Designing a nanobody against a RelE/ParE family toxin

The surface this nanobody covers is a patch of beta strands and the loops around them, on a type II toxin-antitoxin system RelE/ParE family toxin from the Terrabacteria group. All structures and binding effects described here are computed, and none is measured.

Target sequence: MRYRIRFTAEAQREGNRLPGHVRQRILRLVEGQAADPYPTEAVELRDCPGFHRIRVDRRRLVYFVDEDAGIVWIIRTGLKHGPEFYQDLPSPG

Starting nanobody: QVQLVESGGGLVQAGGSLRLSCAASGFTFKIIANWWYRQAPGKEREWVAAIVSSGGSTWYADSVKGRFTISRDNAKNTVYLQMNSLKPEDTAVYYCNVLTSRGGRGVDFYWGQGTQVTVSA

The predicted pose of the binder on its target:
């Protein structure tokens, strides 16, 4: 099975501000998700089932898989300084 | 604008049941995931239950497993939380959250305004 990859507007903006080497690592991870959206380094968010994150240095790749449409939605690619990073996701604030 | 409306809350005695509903008027987009959260006075909001995708996977917090059931009626574009064997510690404002899809053109989150559930001893 091959998934389509889509970035939200916020994820795209965050990605445009990433250092080049971080952006390339994220692009390689995301490219792999077309074949397997659940690599072993992915962790499901405890308070938001269905959402997953992958750590890339101090940044988080947060995504949701729409299985019916065959789309991996890249939600965030930004720097995590604290729990407020997840405030726009469906999780306790 | 599309809005979610929770309903079905109220006052019930311990051991009783309630069914919460979360419906959107004017929704033209498909609901692809739903979460229920609750917040009691003086406490942080906590996740309660989730249903993701076309009715496949469901998850429950340990505190409600076996008592609460989350479900979705795709024909009505409505999601439900059936709460059985209610306890006073279930007293809280319950919030519905949904993720919708515009068929690959975007995803959007919607939060309801909350519905009060009060369980008396």
């Amino acid at each position: 099975m091959r998934y389509r990859i889509r970035f939200t507007a916020e994820a795209q903006r965050e990605g445009n501000r990433l250092p080049g080497h971080v952006r390339q690592r994220i692009l390689r991870l995301v490219e792999g998700q077309a074949a397997d959206p659940y690599p072993t380094e992915a962790v499901e968010l405890r308070d938001c089932p269905g959402f997953h994150r992958i750590r890339v240095d101090r940044r988080r790749l947060v995504y949701f898989v729409d299985e019916d449409a065959g789309i991996v939605w890249i939600i965030r690619t930004g720097l995590k300084h604290g729990p407020e990073f997840y405030q726009d996701l469906p999780s306790p604030g | 604008q599309v809005q979610l409306v929770e309903s079905g809350g109220g006052l019930v005695q311990a051991g009783g049941s309630l069914r919460l509903s979360c419906a959107a008027s004017g929704f033209t987009f498909k609901i692809i995931a739903n979460w229920w959260y609750r917040q009691a006075p003086g406490k942080e909001r906590e996740w309660v239950a989730a249903i993701v995708s076309s009715g496949g996977s469901t998850w429950y917090a340990d505190s409600v497993k076996g008592r609460f059931t989350i479900s979705r009626d795709n024909a009505k574009n409505t999601v439900y939380l059936q709460m059985n064997s209610l306890k006073p510690e279930d007293t809280a404002v319950y919030y519905c959250n949904v993720l919708t899809s515009r068929g690959g053109r975007g995803v959007d989150f919607y939060w309801g305004q909350g519905t009060q559930v009060t369980v008396s001893a």

Residues are numbered sequentially along each chain, not by an antibody scheme. Every swap is in the binder, and each design is built on and compared with the baseline, the best design so far. The baseline stays unless a design beats it.

Does A50P reduce the binder's affinity for the target?

Prediction: Yes, affinity seems to fall sharply. A50 in CDR2 rests against the target's loop residue P49, and the variant has no reliable pose. Proline lacks a backbone NH and may distort the binder's strand here.

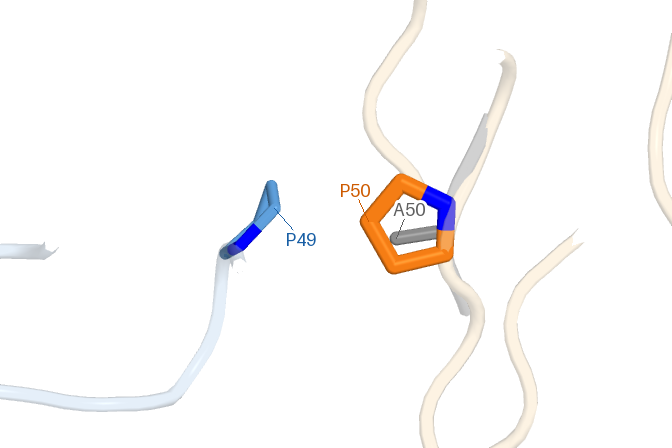
A50P overlaid on the baseline pose near target P49, with the old side chain gray, the new one orange and target residues blue. Here and below, any dashes link polar atoms that lie close in one sampled model; the description keeps to bonds found in a majority of the models.

Does F109V tend to improve or spoil binding?

Prediction: It tends to spoil it badly. F109 in CDR3 lies against target F51 and P90. With valine no clear pose emerges, perhaps because so short a side chain cannot reach both rings.

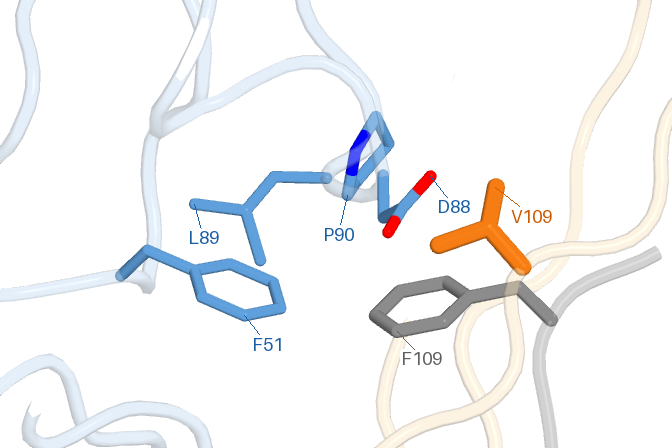
F109V overlaid on the baseline pose, with target F51, L89 and P90.

Would trading the baseline for S53T+F109L improve our hit?

Prediction: No, a major setback, with the pose left uncertain. S53 in CDR2 only grazes target E67 and D68. Leucine keeps position 109 hydrophobic but removes the ring that meets target F51, the likelier cause given F109V.

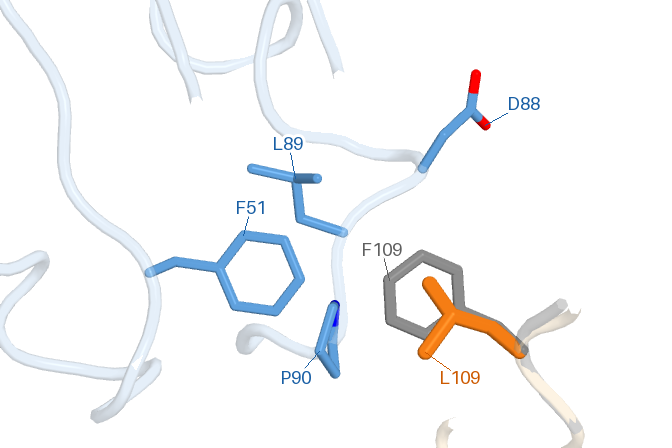
F109L overlaid on the baseline pose, with target F51, L89 and P90.

Is S54K+G106L bad news for binding?

Prediction: Yes, it's bad news. S54 in CDR2 hydrogen-bonds to target D68, while G106 in CDR3 brushes target W73. Lysine could in principle pair with the aspartate, but no dependable pose shows this, and either swap may be responsible.

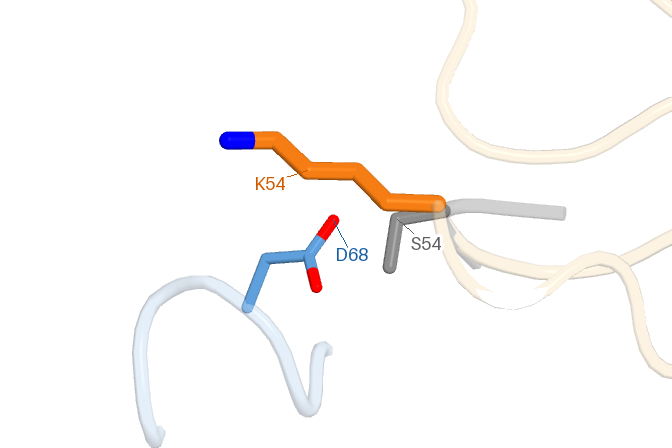
S54K overlaid on the baseline pose, with target D68.

How does binding shift, if at all, with A33Y+G104S?

Prediction: It shifts downward. A33 in CDR1 touches target F64. Tyrosine also reaches target F51 and P49, hydrogen-bonding to the latter's backbone, while S104 in CDR3 stays peripheral. The binder moves, however, and its W35 and Y37 lose hydrogen bonds to the target's P49 and D47 backbone. The larger ring may gain contacts at its neighbors' expense.

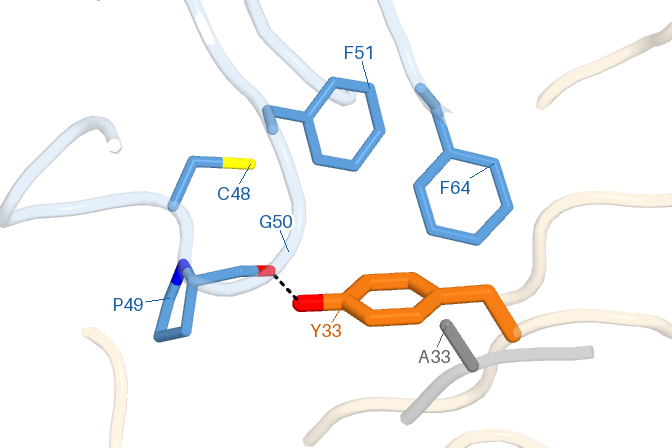
A33Y with target P49, F51 and F64.

Does I32L+A50R weaken the binder's affinity?

Prediction: Yes, affinity seems to decrease, and the pose is unresolved. I32 in CDR1 sits against target F64 and D66. Leucine is a mild change there, whereas a long, charged arginine may crowd target P49.

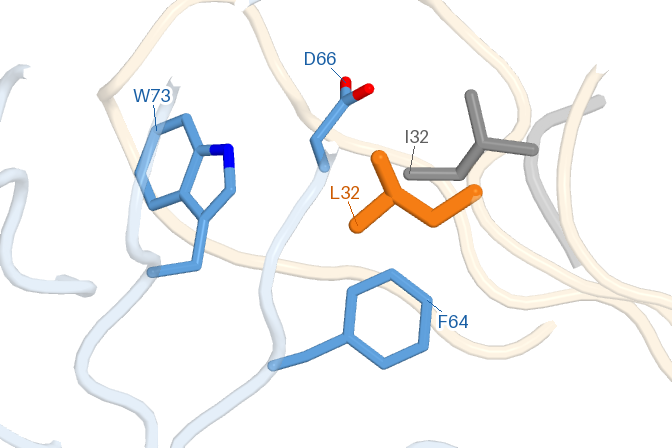
I32L overlaid on the baseline pose, with target F64, D66 and W73.

Is S54N likely to help or harm binding?

Prediction: It seems to do neither. Asparagine gives up serine's hydrogen bonds to target D68 and only skims that residue, which suggests those bonds contribute little. The baseline keeps serine.

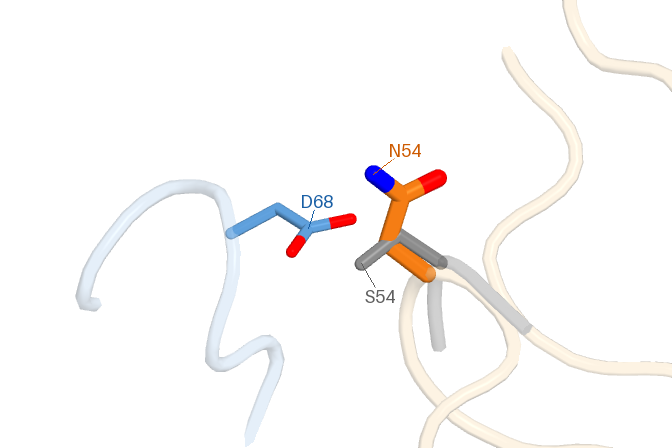
S54N with target D68.

Would W35T+V52M be an improvement on the baseline?

Prediction: No, a large step back, with no trustworthy pose. The binder's W35 contacts target C48, F51, F64 and P90 and hydrogen-bonds to the P49 backbone, while V52 in CDR2 touches target F64. Threonine can hardly replace so broad a ring, though methionine may share the blame.

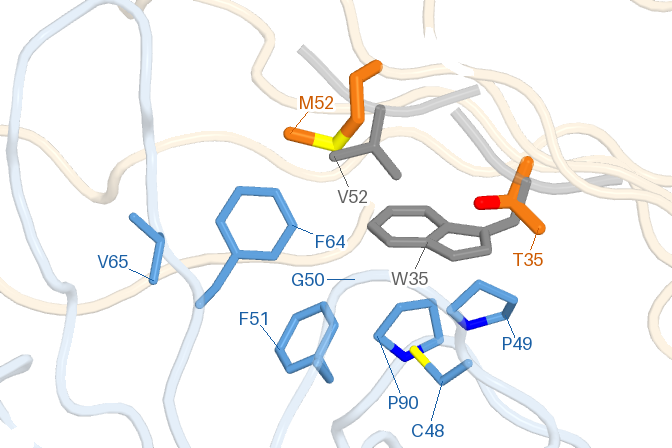
W35T+V52M overlaid on the baseline pose, with target C48, P49, F51, F64 and P90.

Is N97L bad news for the binder?

Prediction: No, it's good news, and N97L joins the baseline. N97, at the base of CDR3, lies against target P90. Leucine instead lightly touches target L89, and the binder's F109 also leaves P90. A nonpolar side chain may suit these hydrophobic surroundings, but the contacts alone do not explain the gain.

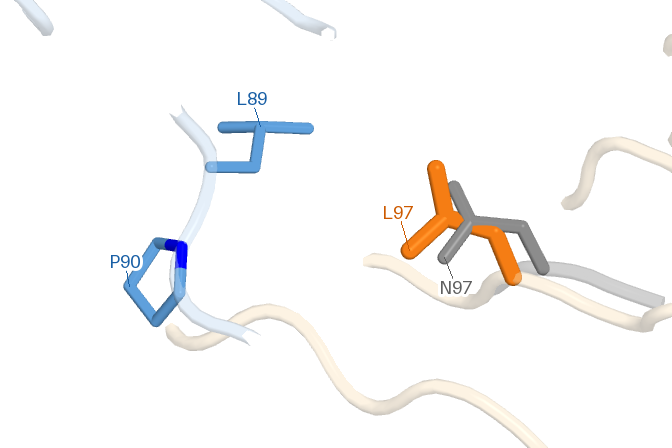
N97L with target L89 and P90.

Which way does binding move with K30H+S53Y+G104V+V107F?

Prediction: It moves steeply downward, and the pose becomes uncertain. Histidine replaces the CDR1 lysine that forms a salt bridge with target D68. The other swaps add bulk where S53 skims target D68, G104's backbone hydrogen-bonds to target R6, and V107 meets target W73. No single cause can be separated out.

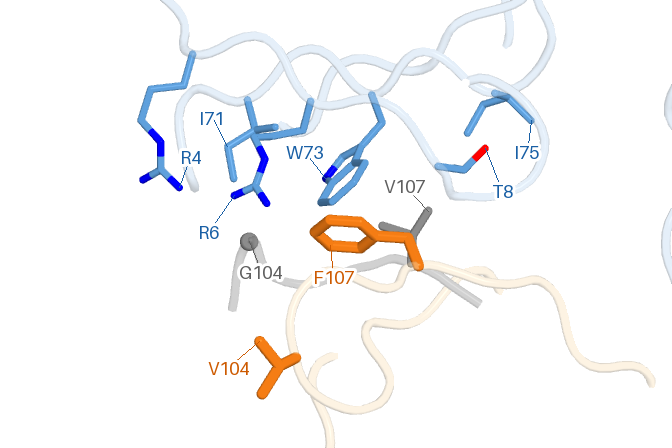
V107F+G104V overlaid on the baseline pose, with target R6, I71 and W73.

Does L99F+G104H+R105S+F109Q lower affinity?

Prediction: Yes, affinity seems to drop greatly, and no firm pose results. In the baseline's CDR3, L99 meets target F64, G104 bonds to target R6 and R105 grazes target W73. Putting polar glutamine where F109 lies against target F51 and L89 is a plausible culprit, given the earlier swaps there.

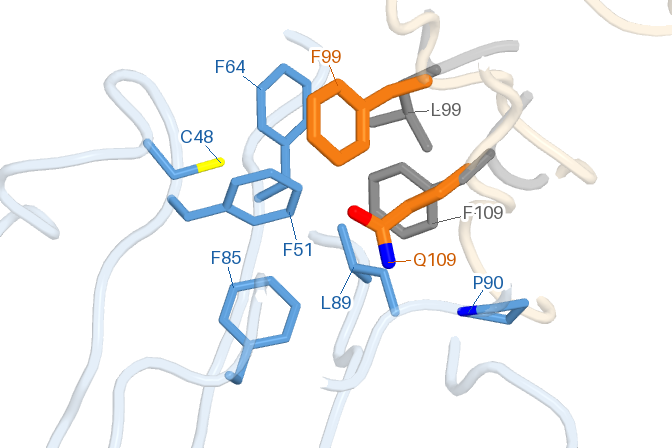
F109Q+L99F overlaid on the baseline pose, with target F51, F64 and L89.

Does A33I tend to improve or spoil binding?

Prediction: It tends to spoil it. Isoleucine contacts target F51 in place of F64. The binder's W47 and W59 gain hydrogen bonds to target R46 and E44, but its W35 loses target F64 and its S54 loses a backbone bond to target D68. The branched side chain may fit awkwardly among its current neighbors.

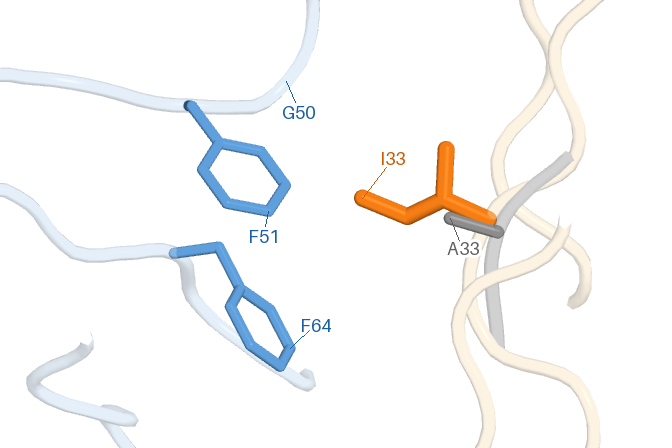
A33I with target G50, F51 and F64.

Would replacing the baseline with I32L+V52L improve our hit?

Prediction: Yes, an improvement, and both swaps are kept. L32 retains the contacts with target F64 and D66, and L52 stays on target F64 while leaving G50. The binder's K30 gains a salt bridge to target D66 and its W59 reaches target E44, although W35 loses target F64. The leucines may fit better around that ring, but neither earns the credit alone. The result also points to arginine as the trouble in I32L+A50R.

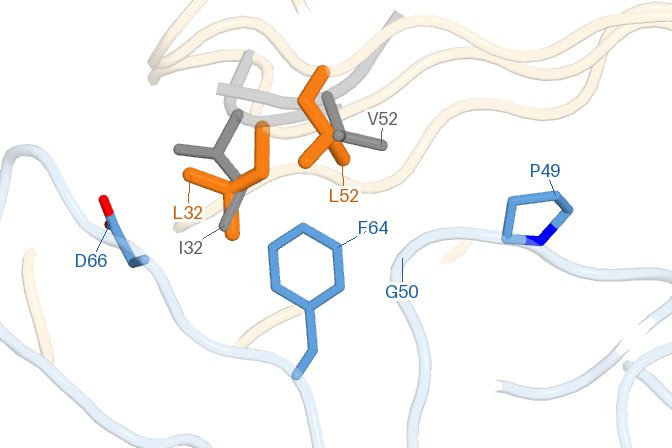
I32L+V52L with target G50, F64 and D66.

Is W59H+V107Y bad news for binding?

Prediction: Yes, very bad news. W59 in CDR2 covers target E44 and P49, whereas the smaller histidine makes no lasting contact. Y107 still meets target W73, but the binder shifts, losing K30's salt bridge and L32's contacts with target F64 and D66. Lost surface at 59 or extra bulk at 107 could be responsible.

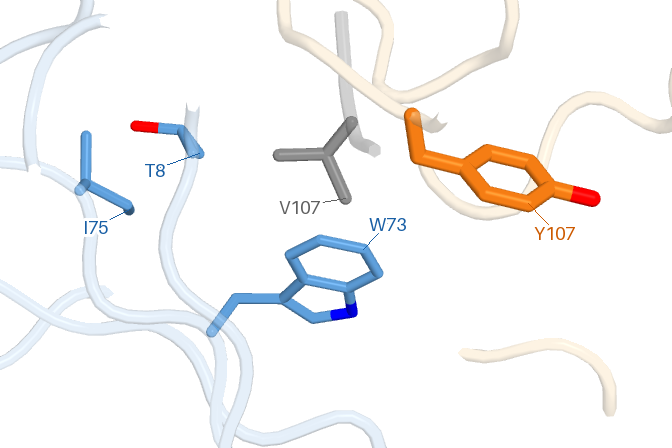
V107Y with target T8, W73 and I75.

How does binding respond to S54R?

Prediction: It shifts downward. Serine here only brushes target E67 and D68, and arginine forms no steady contact despite its complementary charge. The binder's L52 also slips from target F64 to G50, and W59 and L97 lose contacts. Nearby acids evidently do not guarantee a salt bridge.

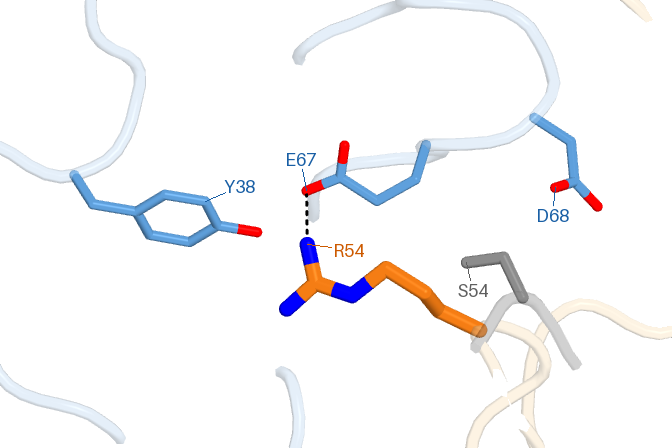
S54R with target E67 and D68.

Does A50T+S54T+R105M+G106M reduce affinity?

Prediction: Yes, affinity seems to decrease markedly. T50 stays on target P49, T54 settles against target E67 and D68, and both methionines merely graze target W73. Elsewhere, the binder's W59, L97 and F109 lose target E44, L89 and F85, respectively. The contacts do not reveal which swap causes so large a loss.

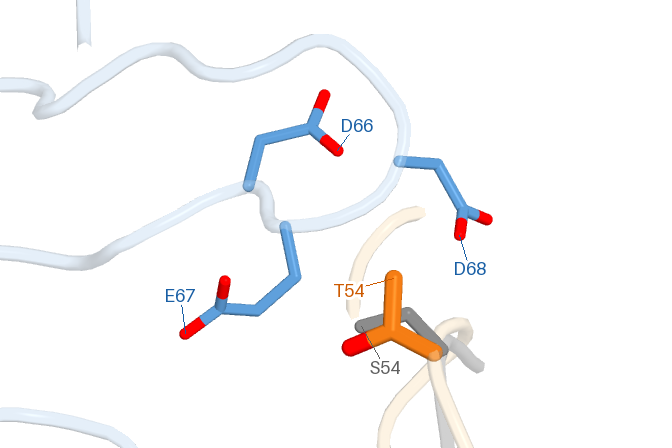
S54T with target D66, E67 and D68.

Is A33I+S57R+L99F+G106S likely to help or harm binding?

Prediction: It tends to help, and all these swaps enter the baseline. S57 in CDR2 has no steady partner, but arginine forms a salt bridge with target E44. Where L99 meets only target F64, phenylalanine also reaches F51 and I75, plausibly filling a hydrophobic hollow. I33 stays on target F64, and S106 remains marginal beside target W73. The credit cannot be divided, and since A33I alone is unfavorable on an earlier baseline, its effect may depend on its neighbors or be outweighed here.

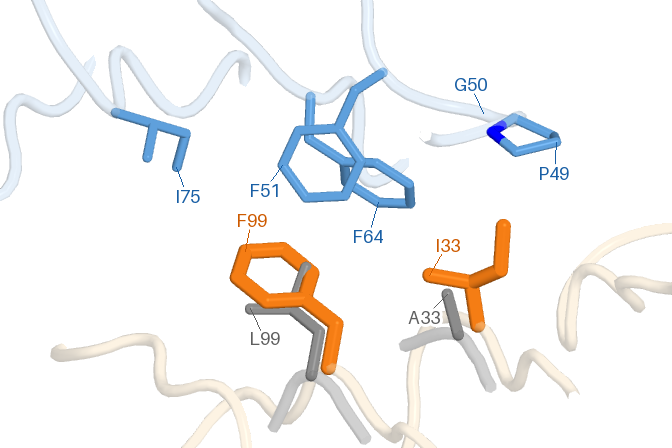
L99F+A33I with target F51, F64 and I75.

Would L32V+W35F+R57D+F109W improve on the baseline?

Prediction: No, a severe setback, with no credible pose. Aspartate puts a negative charge where R57 pairs with target E44, and F35 lacks the NH that lets tryptophan bond to the target's P49 backbone. Valine shortens the side chain on target F64, while W109 enlarges the one amid target F51, F85 and L89. Any of these could contribute.

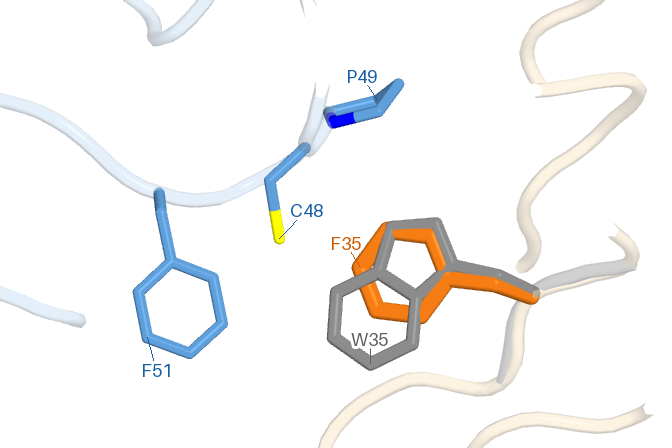
W35F overlaid on the baseline pose, with target C48, P49 and F51.

Is R57K+F99H+S106T+V107K bad news for binding?

Prediction: Yes, very bad news, and the pose is in doubt. Lysine keeps the positive charge facing target E44, and threonine is a small change beside target W73. The stronger suspects are polar histidine among target F51, F64 and I75, and charged lysine replacing the valine on target W73.

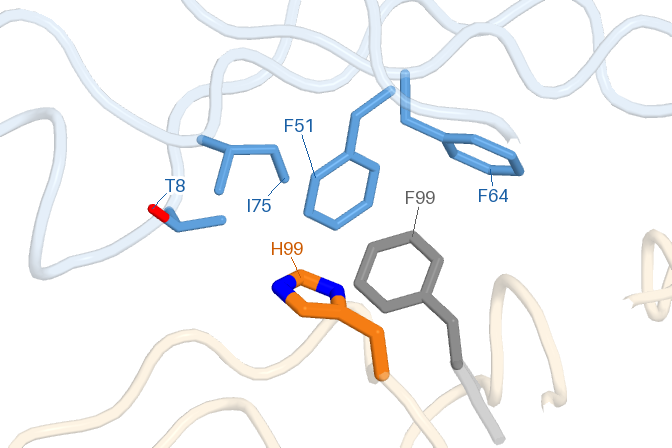
F99H with target F51, F64 and I75.

The best design overall carries I32L+A33I+V52L+S57R+N97L+L99F+G106S. It is predicted to bind far better than the starting nanobody, and its interface is modelled with confidence.

Final sequence: QVQLVESGGGLVQAGGSLRLSCAASGFTFKILINWWYRQAPGKEREWVAAILSSGGRTWYADSVKGRFTISRDNAKNTVYLQMNSLKPEDTAVYYCLVFTSRGGRSVDFYWGQGTQVTVSA

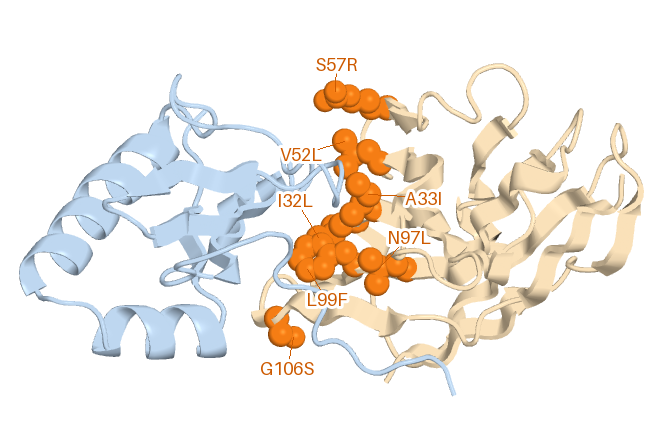
The final complex, with the target pale blue, the binder pale orange and side chains that differ from the start as orange spheres.

What does this target want from a binder? The predictions favor hydrophobic cover for its F51 and F64, supplied by the binder's L32, I33, L52 and F99, with phenylalanine at 109 against target F51, F85 and L89. Leucine is preferred to asparagine at 97. The target's loop from R46 to G50 is held by the binder's W35, Y37, W47 and W59, through ring contacts and hydrogen bonds to the target backbone, with a small alanine at 50 against target P49. At the rim, the favored design pairs its K30 and R57 with target D66 and E44, and sets a compact valine at 107 on target W73.

The predictions argue against proline at 50, arginine at 54 and valine at 109, each unfavorable alone. Every other design that replaces the binder's W35, A50, W59, V107 or F109 also fares worse, though these come with additional swaps. Added bulk or charge is best judged by whether the surrounding contacts survive it.